The target is a putative PIN family toxin from a toxin-antitoxin system of a Solirubrobacterales bacterium.

Target sequence: MTLRALCDTNVLVSAFIAGGPPSRVIESSIEGRVELVLADPVLGELERVLNLKLGFEPERVRNITALLINISVAQIGAPTQPVEAITGDLDDDVVLACGVNAGVHVIVSGDRRHMLPVREHSGIRIISPQALLAELLGEQ

Starting nanobody (VHH), numbered sequentially along the chain: EVQLVESGGGLVQAGGSLGLSCSASGLTLEILLMGWYRQAPGKQREFVARISLSGRTYYADTVKGRFTISRDNAKNTVYLQMNSLKPEDTAVYYCSSITEGFELYWGQGTLVTVSS

Structure prediction before any mutation:
Amino acid sequence: MTLRALCDTNVLVSAFIAGGPPSRVIESSIEGRVELVLADPVLGELERVLNLKLGFEPERVRNITALLINISVAQIGAPTQPVEAITGDLDDDVVLACGVNAGVHVIVSGDRRHMLPVREHSGIRIISPQALLAELLGEQ
Amino acid sequence: EVQLVESGGGLVQAGGSLGLSCSASGLTLEILLMGWYRQAPGKQREFVARISLSGRTYYADTVKGRFTISRDNAKNTVYLQMNSLKPEDTAVYYCSSITEGFELYWGQGTLVTVSS
Repeated sequence: MTLRALCDTNVLVSAFIAGGPPSRVIESSIEGRVELVLADPVLGELERVLNLKLGFEPERVRNITALLINISVAQIGAPTQPVEAITGDLDDDVVLACGVNAGVHVIVSGDRRHMLPVREHSGIRIISPQALLAELLGEQ
Repeated sequence: EVQLVESGGGLVQAGGSLGLSCSASGLTLEILLMGWYRQAPGKQREFVARISLSGRTYYADTVKGRFTISRDNAKNTVYLQMNSLKPEDTAVYYCSSITEGFELYWGQGTLVTVSS
């Protein structure tokens, strides 16, 4: 009934700095229309990008990660087994593996190069933030 | 400055009931999500319950069927009705809120003690 979604790092970054469809996915999670699942590798990368690349103060980075944990329904650790080579990108393959291990319905990504071309893996659909929002709207 | 103030904590016998409330002040943005967490001495803070602006609720498994969260949006206040209390429910209970703009705020906490 309620979709379980794992967002990749760039979707999460975009939600907090750019707005638009990624921000509306987070709002949908807050409202409970989609169940957010967090992966530790994604959270770690998010923290690094916000602090080191975007220059966010550590306190703000902690507030953002605490907020994401607060609204999520599950948190999944890094894969313990070798990761399947699916996307052509090692980091994206880790994200797929986390989604499989957590049993999510969708992985949300804007990555047209490595993630979106996969379309589906192990019953998990890889879709854009806009596509997820359209699907949630249709289910009202 | 945003402030969350909890009230209603106290001492109660096992099997009893207690109602908590938390009021938010100093806000200029709408509160999208309000919730309750708790922390027992020597333990990590743990999730108890949360309620969205539209009234959707989510509960920790350890409190389902015993606790009820509700909110009054006009008053920016969240409530936690705790029934069938157990000594394991003893903790400092913290209110949380997430506003538009995705900011998380915490209250100072209110102590609940459940005696056997």

All structures and binding effects described here are computed predictions, and none has been measured.

Problem: The binder's Glu100, in CDR3, has no lasting contact with the target. What does reversing its charge with E100K do?

Solution: The swap is predicted to improve binding. Lys100 forms a salt bridge with target Glu27, so the gain probably comes from offering this acidic residue an opposite charge. The E100K variant becomes the working design, the basis for further swaps and comparisons.

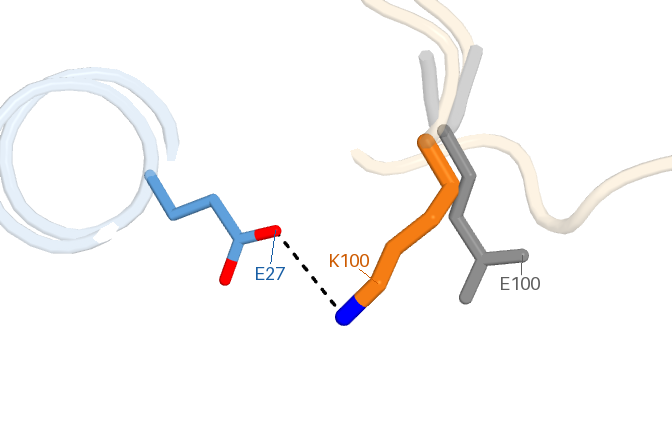
E100K is shown with the old side chain in gray, the new one in orange and target Glu27 in blue. Here and below, any dashes link polar atoms that lie close in one sampled model; the text goes by what most predictions agree on, which may be fewer bonds.

Problem: In CDR2, binder Tyr58 makes no consistent target contact. How does Y58K fare?

Solution: Predicted affinity is higher, and the working design now carries E100K+Y58K. Lys58 only grazes target Val73. Binder Arg50 loses its hydrogen bond to the backbone of target Ile71, while binder Arg56 and Ile98 stop resting against target Gly32 and Asn70, respectively. These contacts do not explain the gain.

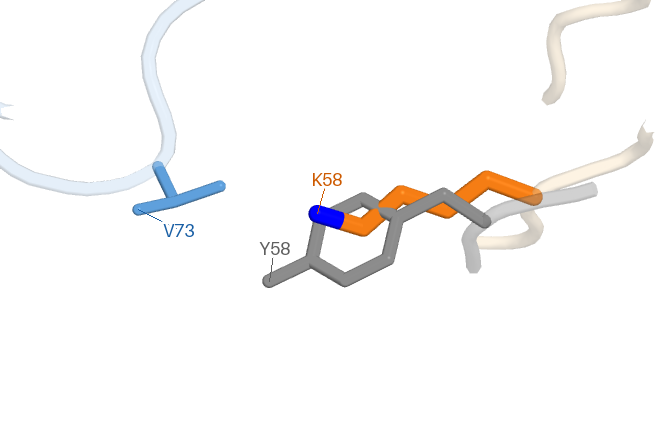
Y58K is shown beside target Val73.

Problem: Binder Leu29, in CDR1, does not steadily engage the target. What follows when L29S makes it small and polar?

Solution: Predicted affinity is about the same, so the swap is not kept. Ser29 finds no steady partner either, which suggests that this side chain matters little to the interface.

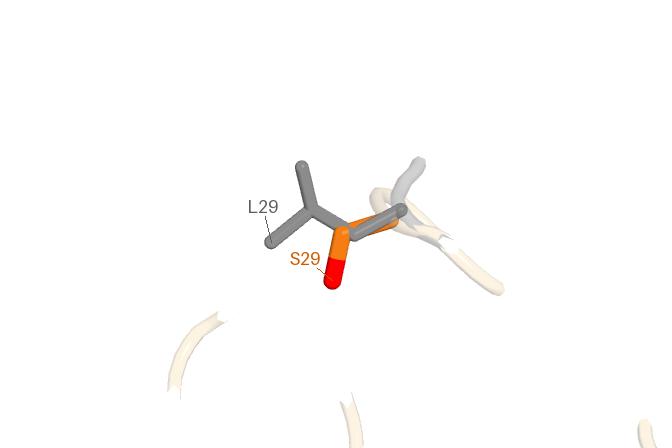
L29S is shown with no target residue near enough to draw.

Problem: Binder Phe102, in CDR3, nestles among target Phe16, Ser23, Ile26, Glu27 and Ile30, and its backbone hydrogen-bonds to target Arg60. What is the effect of adding a hydroxyl with F102Y?

Solution: This is predicted to impair binding greatly, and Phe102 stays. The tyrosine hydrogen-bonds to target Glu27 and the backbone of target Ser23, and binder Tyr37 gains a bond to the backbone of target Asn70. However, the contacts with target Ile26 and Arg60 disappear. Accommodating the hydroxyl may shift the ring in its largely hydrophobic seat, at a cost the new bonds cannot repay.

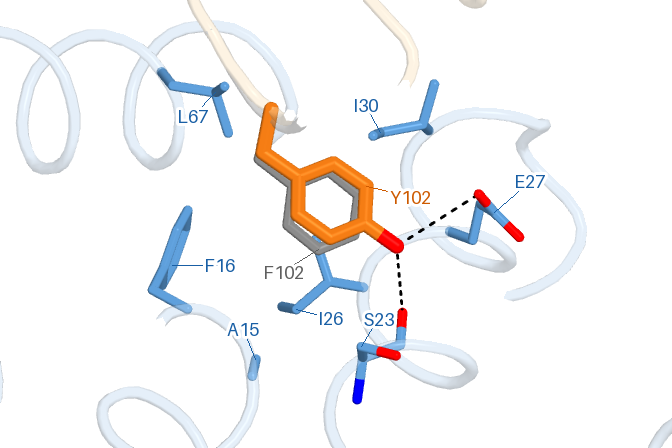
F102Y is shown among target residues including Phe16, Ser23, Ile26 and Glu27.

Problem: Binder Leu33, in CDR1, lies against target Ile30. How does the larger side chain of L33W compare?

Solution: Predicted affinity is much lower, so the working design keeps leucine. Trp33 still meets target Ile30, and binder Arg56 regains contact with target Gly32. But binder Lys100 loses its salt bridge, and binder Leu104 loses its backbone hydrogen bond to target Asn63. The bulky ring plausibly nudges CDR3 out of position.

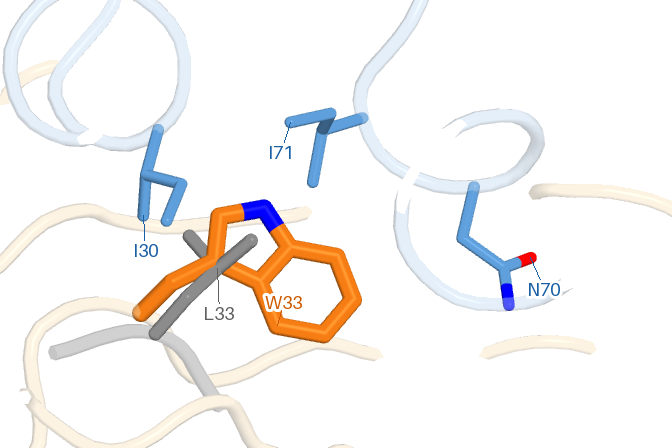
L33W is shown with target Ile30, Asn70 and Ile71.

Problem: Binder Leu53, in CDR2, just brushes target Glu31. What happens with the aromatic swap L53F?

Solution: It is predicted to impair binding and is dropped. Phe53 touches target Glu31 just as lightly, so the contacts offer no clear reason for the decline.

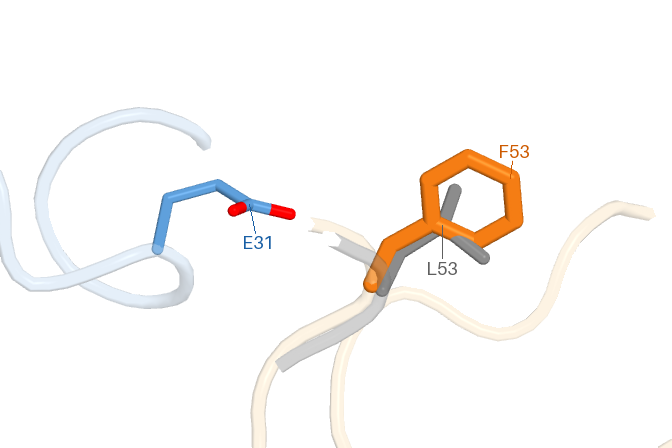
L53F is shown next to target Glu31.

Problem: Binder Ser96, in CDR3, makes marginal contact with target Asn70. Does introducing a negative charge with S96D matter?

Solution: Predicted binding is essentially unchanged, and serine is retained. Asp96 also only skims target Asn70, perhaps too lightly for either side chain to contribute much.

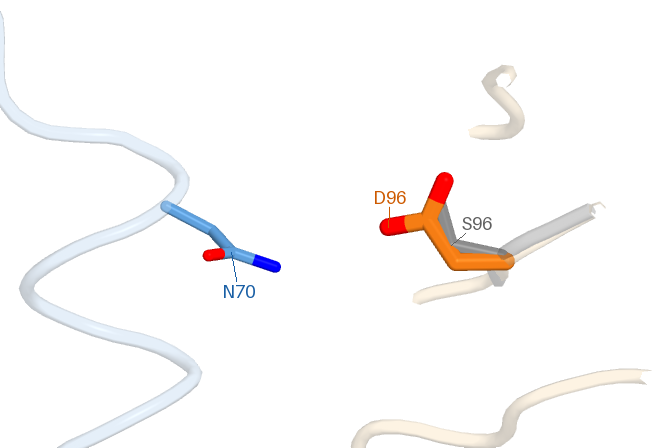
S96D is shown near target Asn70.

Problem: Binder Leu104, in CDR3, rests on target Ala66 and Leu67, with a hydrogen bond from its backbone to target Asn63. What does L104V do?

Solution: Predicted affinity falls sharply, and Leu104 remains. Val104 holds no stable target contact, and the binder's Lys100 salt bridge is lost, although binder Arg56 picks up target Gly32. Valine is hydrophobic too, but it is shorter and branches closer to the backbone, so it probably cannot reach this helix and anchor the loop.

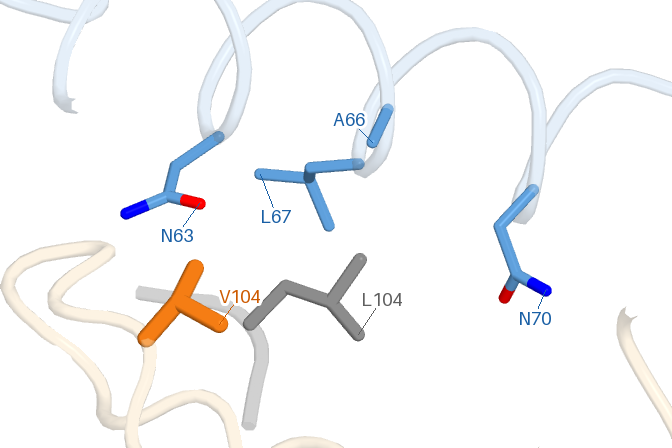
L104V is shown with target Asn63, Ala66, Leu67 and Asn70.

Problem: Binder Leu32, in CDR1, sits against target Ile30. How does a trial of L32S turn out?

Solution: The swap is predicted to impair binding severely and is set aside. Ser32 scarcely reaches target Ile30, and binder Lys100 no longer pairs with target Glu27. A small polar side chain likely leaves the hydrophobic isoleucine poorly covered.

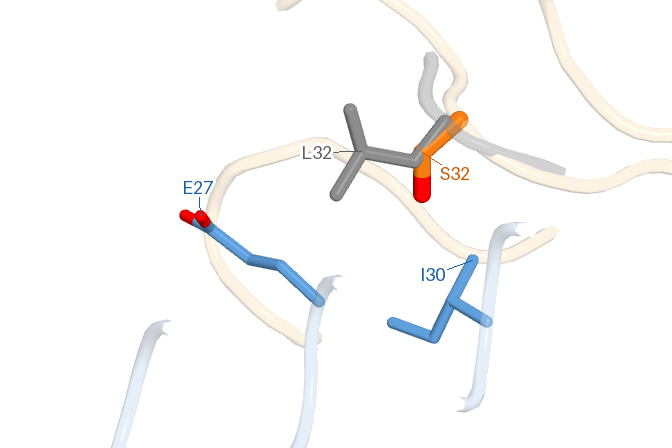
L32S is shown alongside target Glu27 and Ile30.

Problem: The ring of binder Phe102 contacts target Phe16, Ser23, Ile26, Glu27 and Ile30, while its backbone bonds to target Arg60. What comes of the aliphatic swap F102V?

Solution: Predicted affinity is far lower, so phenylalanine is kept. Val102 retains target Phe16, Ser23 and Ile26 but loses the rest. Binder Leu32 moves from target Ile30 to Glu27, and binder Ser52 loses its hydrogen bond to target Glu31. At target Asn70, binder Phe47 and Arg50 gain contacts as the bond from binder Tyr37 breaks. Valine seems too small to fill the site, letting the interface settle differently.

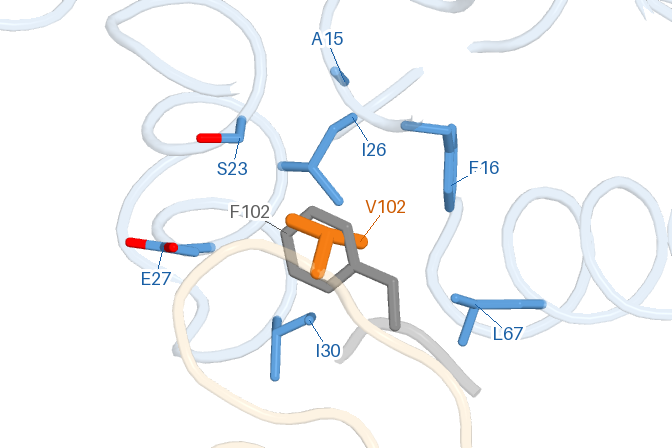
F102V is shown among target residues including Phe16, Ser23, Ile26 and Ile30.

Problem: Binder Lys100 forms a salt bridge with target Glu27. How does K100Y compare?

Solution: A large drop in predicted affinity leaves Lys100 in place. Tyr100 lies against target Glu27 but cannot form a salt bridge. Since lysine outperforms both glutamate and tyrosine here, positive charge appears to be what counts.

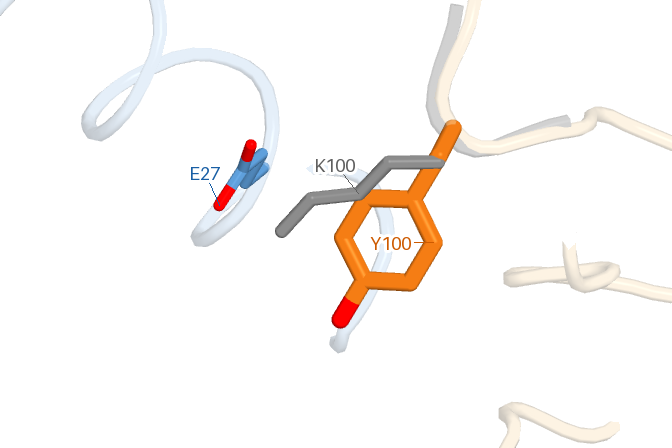
K100Y is shown beside target Glu27.

Problem: Binder Arg56, in CDR2, sits close to the similarly charged target Arg33. What does the charge reversal R56D bring?

Solution: It is predicted to impair binding and is not adopted. Asp56 removes the pairing of positive charges but comes to rest against target Glu31. The swap may simply trade one repulsion for a more costly one.

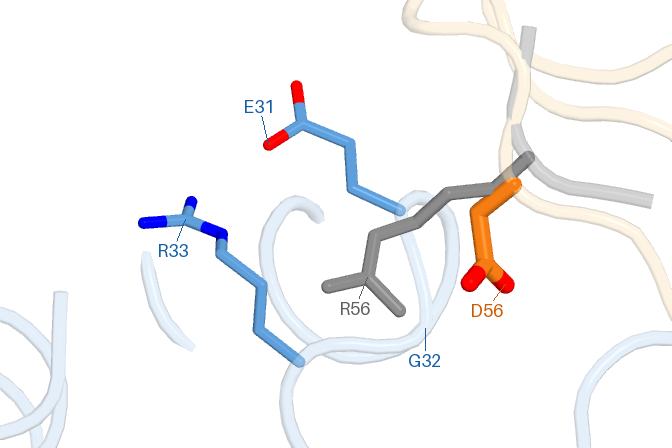
R56D is shown with target Glu31, Gly32 and Arg33.

Problem: Binder Ile98, in CDR3, leans on target Leu67. What is the result of I98D?

Solution: Predicted affinity is lower, and Ile98 stays. Asp98 hardly meets target Leu67, and a carboxylate is probably a poor partner for that hydrophobic side chain. Elsewhere, the binder loses the Lys100 salt bridge, the Tyr37 bond to target Asn70 and the packing of Ser52 against target Glu31. New contacts from binder Leu32, Arg50 and Ser54 apparently do not compensate.

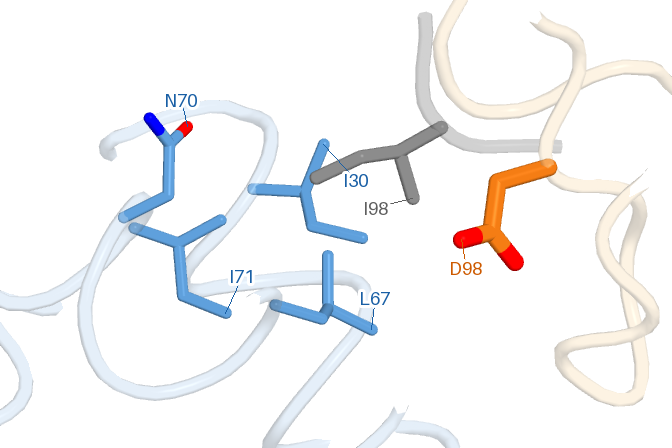
I98D is shown with target Ile30, Leu67, Asn70 and Ile71.

Problem: Binder Ser52, in CDR2, fits against target Glu31 and hydrogen-bonds to it. How does S52D fare?

Solution: This swap is predicted to impair binding strongly, so serine remains. Asp52 keeps only a faint contact with target Glu31, and binder Ser54 also loses its hydrogen bond to that residue. Replacing a hydrogen-bond donor with a negative charge likely repels the glutamate.

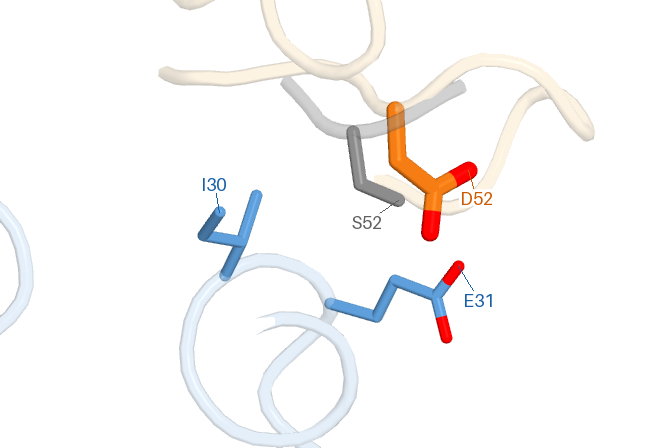
S52D is shown near target Ile30 and Glu31.

Problem: Binder Met34, in CDR1, has no persistent target contact. What does M34Y do?

Solution: Predicted affinity is higher, and M34Y joins the working design. Tyr34 has no steady target contact either, but the backbone of binder Ser54 regains a hydrogen bond to target Glu31 that the starting design had. The tyrosine may help position the neighboring loop, although the contacts do not establish this.

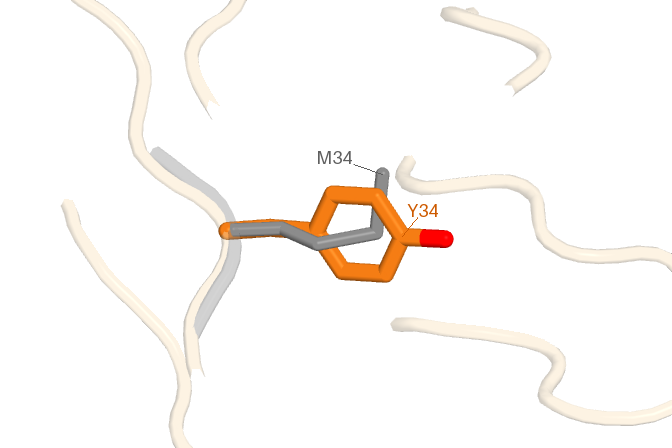
M34Y is shown with no target residue close enough to appear.

Problem: Binder Phe102 still lies among target Phe16, Ser23, Ile26, Glu27 and Ile30, with its backbone bonded to target Arg60. What happens when F102R places a positive charge there?

Solution: The swap is predicted to impair binding and is discarded. Arg102 forms a salt bridge with target Glu27 and keeps target Phe16, but gives up the other contacts. As with tyrosine, a polar gain seems unable to replace the close fit of phenylalanine.

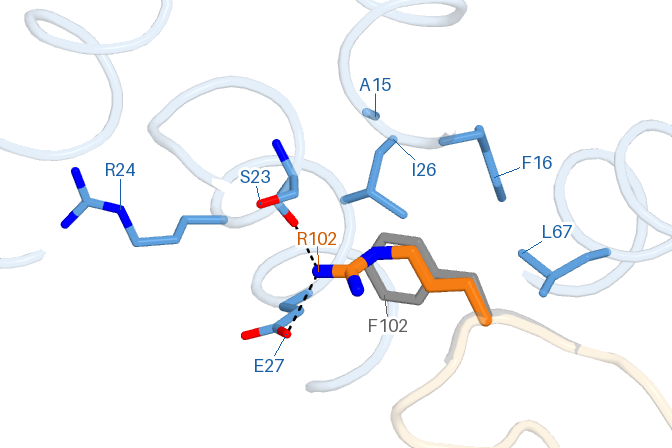
F102R is shown among target residues including Phe16, Ser23, Ile26 and Glu27.

The best design overall carries M34Y+Y58K+E100K. Its predicted affinity is much higher than that of the starting nanobody, and its interface is modelled with confidence.

Final sequence: EVQLVESGGGLVQAGGSLGLSCSASGLTLEILLYGWYRQAPGKQREFVARISLSGRTKYADTVKGRFTISRDNAKNTVYLQMNSLKPEDTAVYYCSSITKGFELYWGQGTLVTVSS

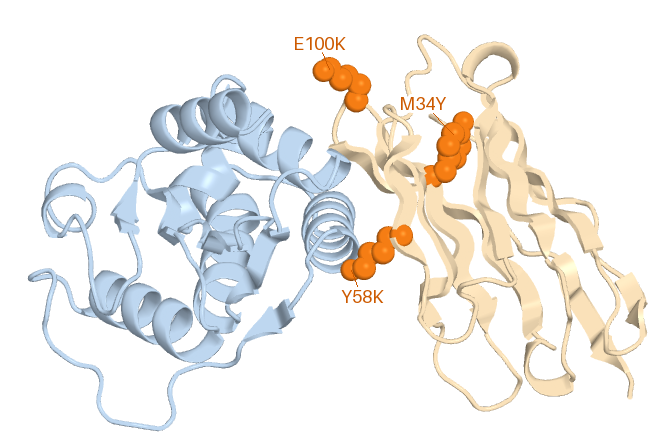
The final complex is shown with the target in pale blue, the binder in pale orange and the side chains from M34Y+Y58K+E100K as orange spheres.

Against this target, the predictions favor hydrophobic side chains of closely matched size on its helices. Binder Phe102 fills the site around target Phe16, Ile26 and Ile30, and binder Leu32 and Leu33 cover target Ile30. Binder Ile98 and Leu104 meet target Leu67, with Leu104 also reaching target Ala66 and Asn63.

Around this core, the predictions favor a positive side chain at binder position 100 for target Glu27, and small hydrogen-bond donors at binder positions 52 and 54 for target Glu31. Binder Tyr37 supplies a hydrogen bond to target Asn70, though no trial varies it. Binder Tyr34 and Lys58 are also preferred, despite little or no direct contact.

The predictions argue against smaller side chains at binder positions 32 and 104, bulky aromatics at 33 and 53, and aspartate at 52, 56 or 98. They also disfavor exchanging binder Phe102 for valine, tyrosine or arginine, even when the exchange adds a hydrogen bond or a salt bridge.